Researcher: The target is the CBM20 domain of Arabidopsis thaliana 4-alpha-glucanotransferase DPE2: KSSKPMVSISFWIPYFTHWGESLLVCGSAPGLGSGNVKKGLLLKPSQQDDQLIWSGSVSVPPGFSSDYCYYVVDDSKSVLRSEFGMKRKLVVPETLTGGESVHLRDLWQS

The starting nanobody, numbered sequentially along its chain, is: EVQLVESGGGLVQPGGSLRLSCAASGFTISSADMAWYRQAPGKGRELVAGINIYGRTSYADSVKGRFTISRDNAKNTLYLQMNSLRPEDTAVYYCAARTQLGGPLGPLKLYWGQGTLVTVSS

Co-folded model of the target and the binder:
Amino acid sequence: KSSKPMVSISFWIPYFTHWGESLLVCGSAPGLGSGNVKKGLLLKPSQQDDQLIWSGSVSVPPGFSSDYCYYVVDDSKSVLRSEFGMKRKLVVPETLTGGESVHLRDLWQS
Amino acid sequence: EVQLVESGGGLVQPGGSLRLSCAASGFTISSADMAWYRQAPGKGRELVAGINIYGRTSYADSVKGRFTISRDNAKNTLYLQMNSLRPEDTAVYYCAARTQLGGPLGPLKLYWGQGTLVTVSS
């Protein structure tokens, strides 16, 4: 039977933060906070070898489009710093079938 | 060689207080993120309190208002002041440090002490 075809977007970015600081993704589309950092996707840290990796995911429909940017936030989601430069662009093709994943591999723009 | 040596644990009655110390050597604690973790019997190790290089502190909800993390840079020592102790605070308490000893390009390392036992019992 039919179901809503959703695509998983996996964010991945190595970036060092001191304890008490987290990374968060915010973008213009509703799935990424509608431009409001407080509603953005809070990423989770893991130490992989000698790197601190931040990752997280959201489910979006095919055809999803948004800009986005990484932010360093405190435990109240107040912005401490953000990437330098233009925001990134994420476009999920209309033709992508449900159940598939898009895996992003980003590097902090300073 | 990096070492973290905890002390100050012991047996205390509910409502009592203890101050834990963690003497650090092999690095300067003001250049590292520092934390206290604890592990109760049969449970995993959990974060209790942290203090980063900027002095920003954080606490587990279960200890907020009762525990205070601090450091004395001159003595290269991290502290945990534990007030209003409860039986559920019984655990081995561990000092932890996260640092990049080779500078900004060096490897990120996490160090642990051997732990100090705190028992809260009447």
């Amino acid at each position: 039977k039919s179901s809503k075809p959703m695509v998983s977007i996996s964010f991945w970015i190595p970036y060092f933060t001191h304890w008490g600081e987290s990374l968060l993704v915010c973008g213009s589309a509703p799935g990424l906070g509608s431009g409001n950092v407080k509603k953005g996707l809070l990423l989770k840290p893991s130490q992989q070898d000698d790197q601190l990796i931040w990752s997280g995911s959201v489910s979006v429909p095919p055809g999803f489009s948004s800009d986005y940017c990484y932010y360093v936030v405190d435990d109240s989601k107040s912005v401490l710093r953000s990437e330098f430069g233009m925001k990134r662009k994420l476009v999920v093709p209309e033709t992508l079938t449900g159940g598939e994943s898009v895996h992003l591999r980003d590097l902090w723009q300073s | 060689e990096v070492q973290l040596v905890e002390s100050g644990g012991g047996l205390v009655q509910p409502g009592g207080s203890l101050r834990l110390s963690c003497a650090a050597s092999g690095f300067t604690i003001s250049s590292a993120d520092m934390a206290w973790y604890r592990q109760a019997p049969g449970k995993g190790r959990e974060l209790v309190a942290g203090i980063n290089i900027y002095g920003r502190t954080s606490y587990a909800d279960s200890v907020k208002g009762r525990f205070t993390i601090s450091r004395d840079n001159a003595k290269n020592t991290l502290y945990l002041q534990m007030n209003s102790l409860r039986p559920e605070d019984t655990a081995v308490y561990y000092c932890a440090a996260r640092t990049q000893l080779g500078g900004p390009l060096g490897p990120l390392k996490l160090y642990w002490g051997q732990g100090t036992l705190v028992t809260v019992s009447s």

Modeller: All structures and binding effects here are predictions; none are measured.

Researcher: Is binding preserved, improved or reduced following A97V+L108Q in the binder's CDR3?

Modeller: Slightly reduced, in the prediction. The pair enlarges one small side chain and makes a hydrophobic one polar. Neither this variant nor the start has a reliable placement on the target, so contacts cannot explain the change. The start remains the running best.

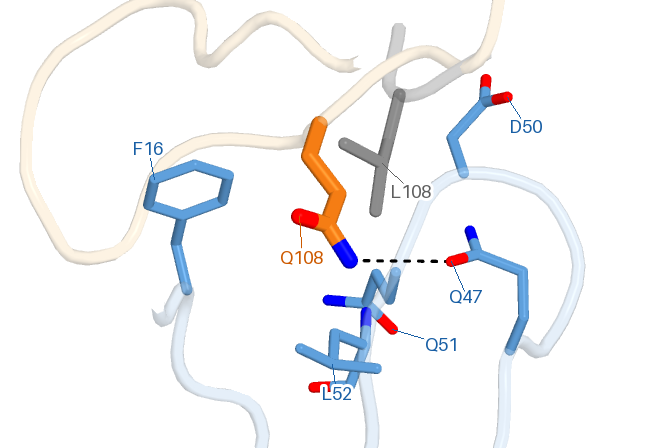
L108Q is shown with the old side chain in gray, the new one in orange, and target F16, Q47, D50, Q51 and L52 in blue. Each close-up shows one of several predicted models, with close polar atoms joined by dashes; the text counts only contacts that most of the models share.

Researcher: How would you classify R98M, also in CDR3: enhancing, neutral or detrimental?

Modeller: Detrimental to predicted affinity, so it is dropped. Methionine keeps a long side chain but gives up arginine's charge and hydrogen-bond donors. Those may matter, though the binding geometry is too uncertain to identify their partners.

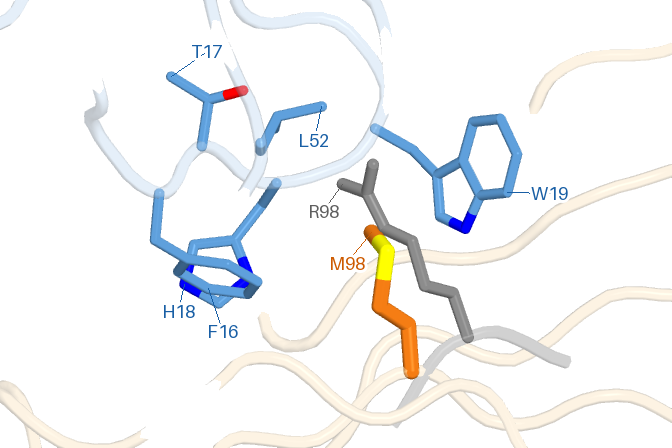
R98M is shown with target F16, T17, H18, W19 and L52.

Researcher: Is Y54Q in CDR2 expected to increase affinity?

Modeller: No; a decrease is expected, and Y54 stays. A flexible amide may be a poor substitute for the broad aromatic ring, but there is no dependable pose to confirm that.

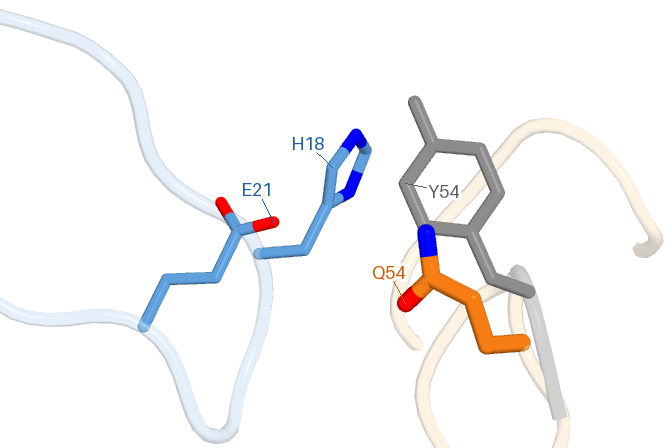
Y54Q is shown with target H18 and E21.

Researcher: Should A35V+R98F, in CDR1 and CDR3, be avoided?

Modeller: Yes, predicted binding drops, so neither edit is kept. The placement remains unresolved. Losing R98 could again be the cost, but this step cannot separate that from the added bulk at binder position 35.

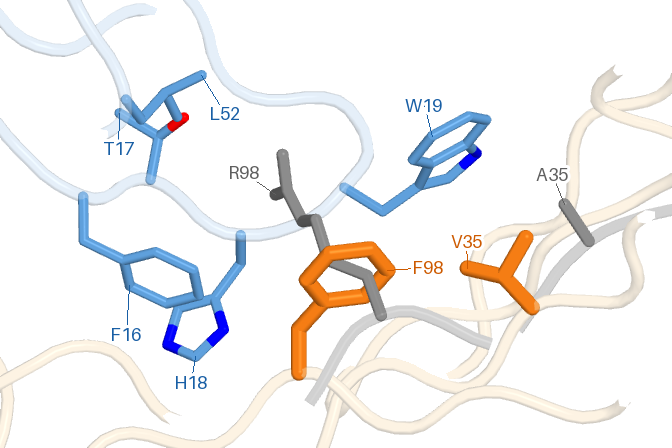
A35V+R98F is shown with target F16, T17, H18, W19 and L52.

Researcher: With L108H, does the binder become less sticky toward the target?

Modeller: No, it is predicted to be about equally sticky. A polar ring offers no evident advantage over leucine, and the contacts are still uncertain. The running best is unchanged.

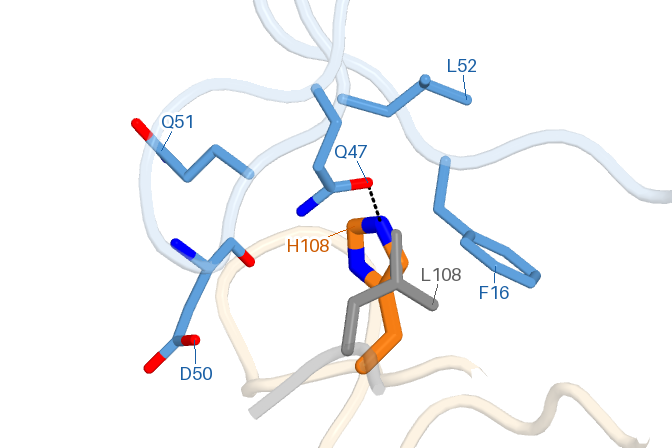
L108H is shown with target F16, Q47, D50, Q51 and L52.

Researcher: Does L108A preserve, improve or reduce binding?

Modeller: Modelled binding is roughly preserved, again without a settled pose, and the edit is not kept. Trimming leucine to a methyl group makes little difference, which suggests that binder L108 contributes little.

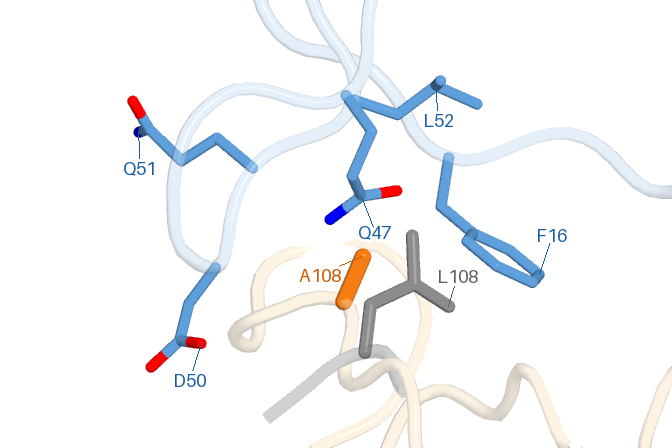
L108A is shown with target F16, Q47, D50, Q51 and L52.

Researcher: Is the effect of A35F+R98L enhancing, neutral or detrimental?

Modeller: Detrimental, as computed, so the start still stands. The pair adds a large ring in CDR1 and removes a charge in CDR3, with no trustworthy contacts to interpret. Each variant lacking binder R98 has fared worse, although only R98M isolates that position.

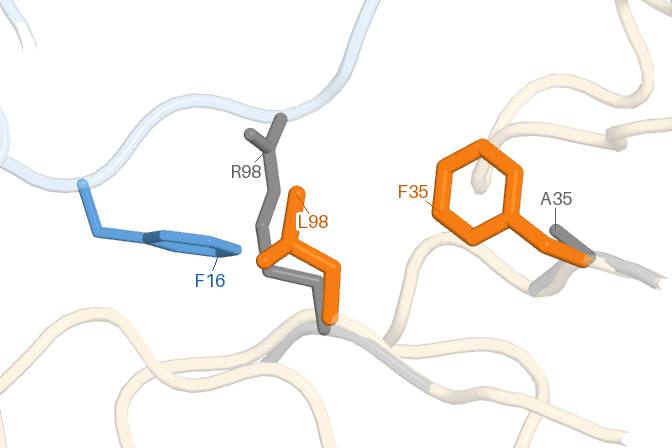
A35F+R98L is shown with target F16, with the old binder laid onto the new pose.

Researcher: Would you expect L108F to increase affinity?

Modeller: Yes, a slight increase is expected, and this becomes the running best. The binder now has a well-defined placement. Its F108 rests against target F16, Q47, D50, Q51 and L52, and its backbone hydrogen-bonds to that of target D50. A large nonpolar ring plausibly fits against target F16 and L52 better than leucine, alanine or the polar replacements do.

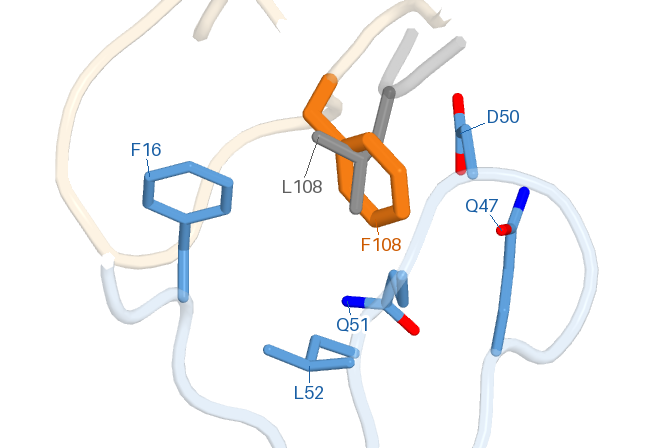
L108F is shown with target F16, Q47, D50, Q51 and L52.

Researcher: Should L105S in CDR3 be avoided?

Modeller: Not necessarily; it is predicted to be about neutral, though it is not carried forward. Binder L105 lies against target Y15 and W108, whereas serine only grazes those residues and target P14 and Q51. Elsewhere, binder N52 gains contact with target W19 as binder A35 loses it, and binder R56 forms a salt bridge with target D75. These gains may offset the lost hydrophobic packing.

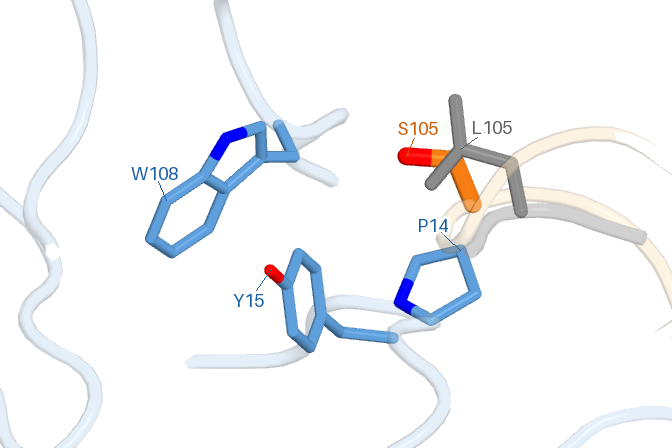
L105S is shown with target P14, Y15 and W108.

Researcher: Does P104R, next door in CDR3, make the binder less sticky?

Modeller: No, it becomes slightly stickier in the prediction, and the edit is kept. Arginine retains proline's contact with target Y15 and the backbone pairing with target F16, and adds a hydrogen bond to that same backbone. Binder L110 also meets target W19. The new positive charge lies near target R81, however, and repulsion may limit the benefit.

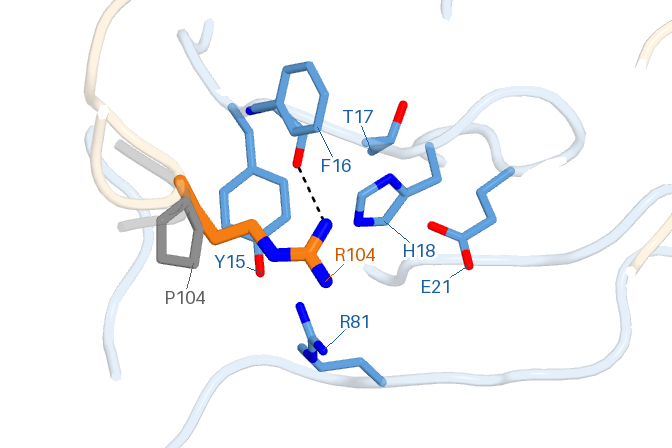
P104R is shown with target Y15, F16, T17, H18, E21 and R81.

Researcher: Is binding preserved, improved or reduced following D33W+R56E, in CDR1 and CDR2?

Modeller: Greatly reduced, by prediction, so both edits are discarded. In the running best, binder D33 nestles against target H18 and W19, hydrogen-bonding to the histidine and to the tryptophan's backbone. Binder R56 only brushes target L80. After the edits, the binder can no longer be placed reliably. Replacing a small hydrogen-bond acceptor with a bulky ring is a likely cause, but the charge reversal at position 56 could contribute.

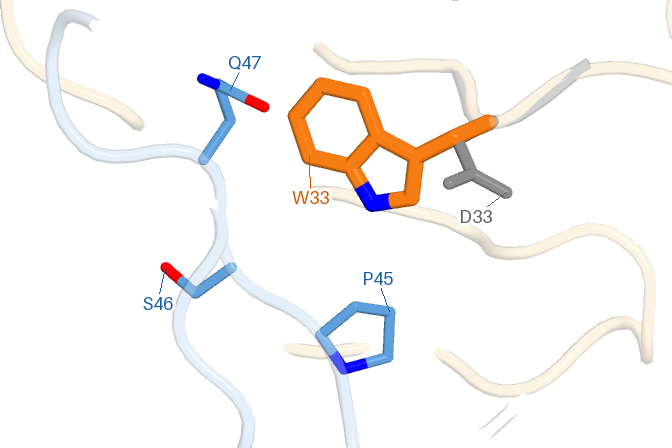
D33W is shown with target P45, S46 and Q47, with the old binder laid onto the new pose.

Researcher: How would you classify P107R in CDR3: enhancing, neutral or detrimental?

Modeller: Strongly enhancing for predicted affinity, and it joins the running best. Proline sits against target D50; arginine instead lies along target Q51 and hydrogen-bonds to the backbone of target D49. Binder G106 gains a backbone pairing with target L52, while binder R104 loses its contacts with target Y15 and F16. Removing proline's constraint may let the loop settle differently, and a positive side chain may suit the acidic stretch at target D49 and D50.

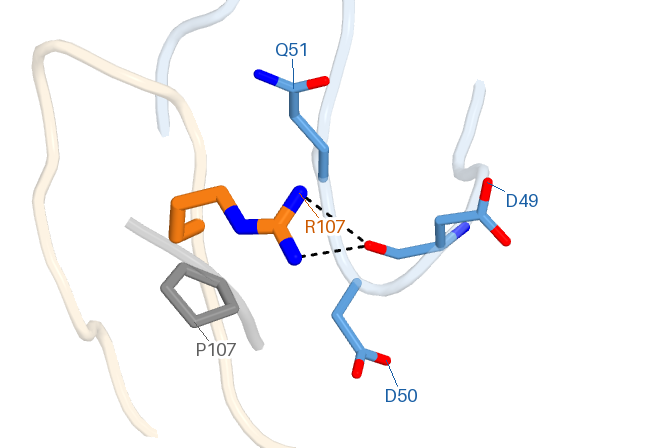
P107R is shown with target D49, D50 and Q51.

Researcher: Is T99R+G103V, both in CDR3, expected to increase affinity?

Modeller: Yes, an increase is expected, and both are carried forward. Binder G103 only skims target Y15 and F16, whereas valine presses against the tyrosine and forms a backbone hydrogen bond with the phenylalanine, taking over the role binder R104 held earlier. R104 now hydrogen-bonds to the backbone of target W108. Binder position 99 has no consistent target contact before or after. That points toward valine, but this step does not isolate it.

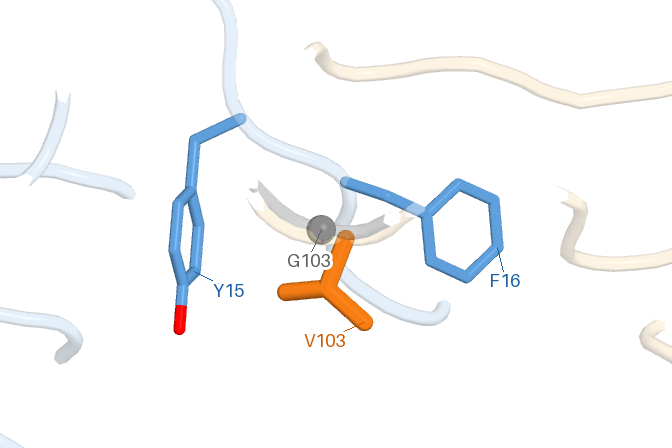
G103V is shown with target Y15 and F16.

Researcher: Should N52G+S58H in CDR2 be avoided?

Modeller: No, it boosts predicted binding and becomes the running best. Binder N52 lies against target W19 and hydrogen-bonds to its backbone; glycine gives that up, leaving only faint contact with target H18 and W19. Binder H58, though, reaches W19, where serine had no lasting contact. In the binder's framework, L47 also meets W19 and Y37 hydrogen-bonds to target Q47, while R56 in CDR2 settles against target G20. Removing one side chain and adding a ring may seat the tryptophan better, but neither edit can take the credit alone.

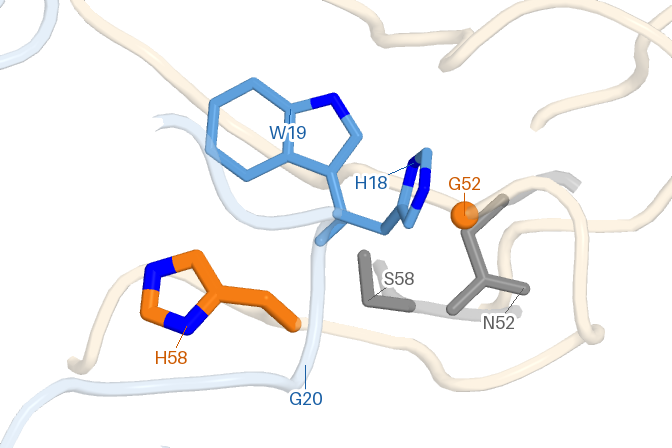
N52G+S58H is shown with target H18, W19 and G20.

Researcher: Which design is best overall?

Modeller: The one carrying N52G+S58H+T99R+G103V+P104R+P107R+L108F. It is predicted to bind far better than the start, with a confidently modelled interface.

Its sequence is: EVQLVESGGGLVQPGGSLRLSCAASGFTISSADMAWYRQAPGKGRELVAGIGIYGRTHYADSVKGRFTISRDNAKNTLYLQMNSLRPEDTAVYYCAARRQLGVRLGRFKLYWGQGTLVTVSS

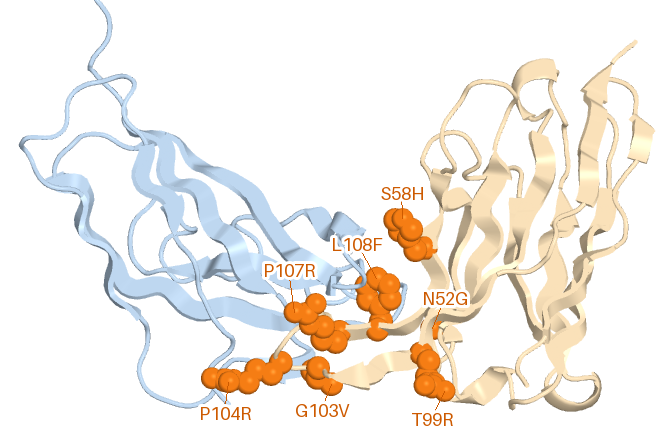
The whole final complex is shown with the target in pale blue, the binder in pale orange, and side chains that differ from the start as orange spheres.

Researcher: What does this target want from a binder?

Modeller: The predictions favor packing around its aromatic loop, Y15 to W19, combined with hydrogen bonds to its backbone. Target W19 is surrounded by binder D33, A35, L47, H58 and R98, while target H18 meets binder D33, I53 and Y54. On the binder, that suggests a small hydrogen-bond acceptor at 33, an aromatic ring at 54, and glycine at 52 together with histidine at 58. Arginine suits position 98, where in the final model it also lies against target F16 and hydrogen-bonds to target Q47 and the T17 backbone.

Further along CDR3, the predictions favor a nonpolar aromatic ring at 108, against target F16 and L52, and arginine over proline at 104 and especially 107. The final model keeps binder R107 against target Q51 but not its bond to target D49, so the benefit may lie in loop shape. Binder V103, L105, G106 and F108 all hydrogen-bond through their backbones, and the valine, favored together with R99, covers target Y15.

The predictions argue against hydrophobic replacements for binder R98, glutamine at 54 and, most strongly, the D33W+R56E pair.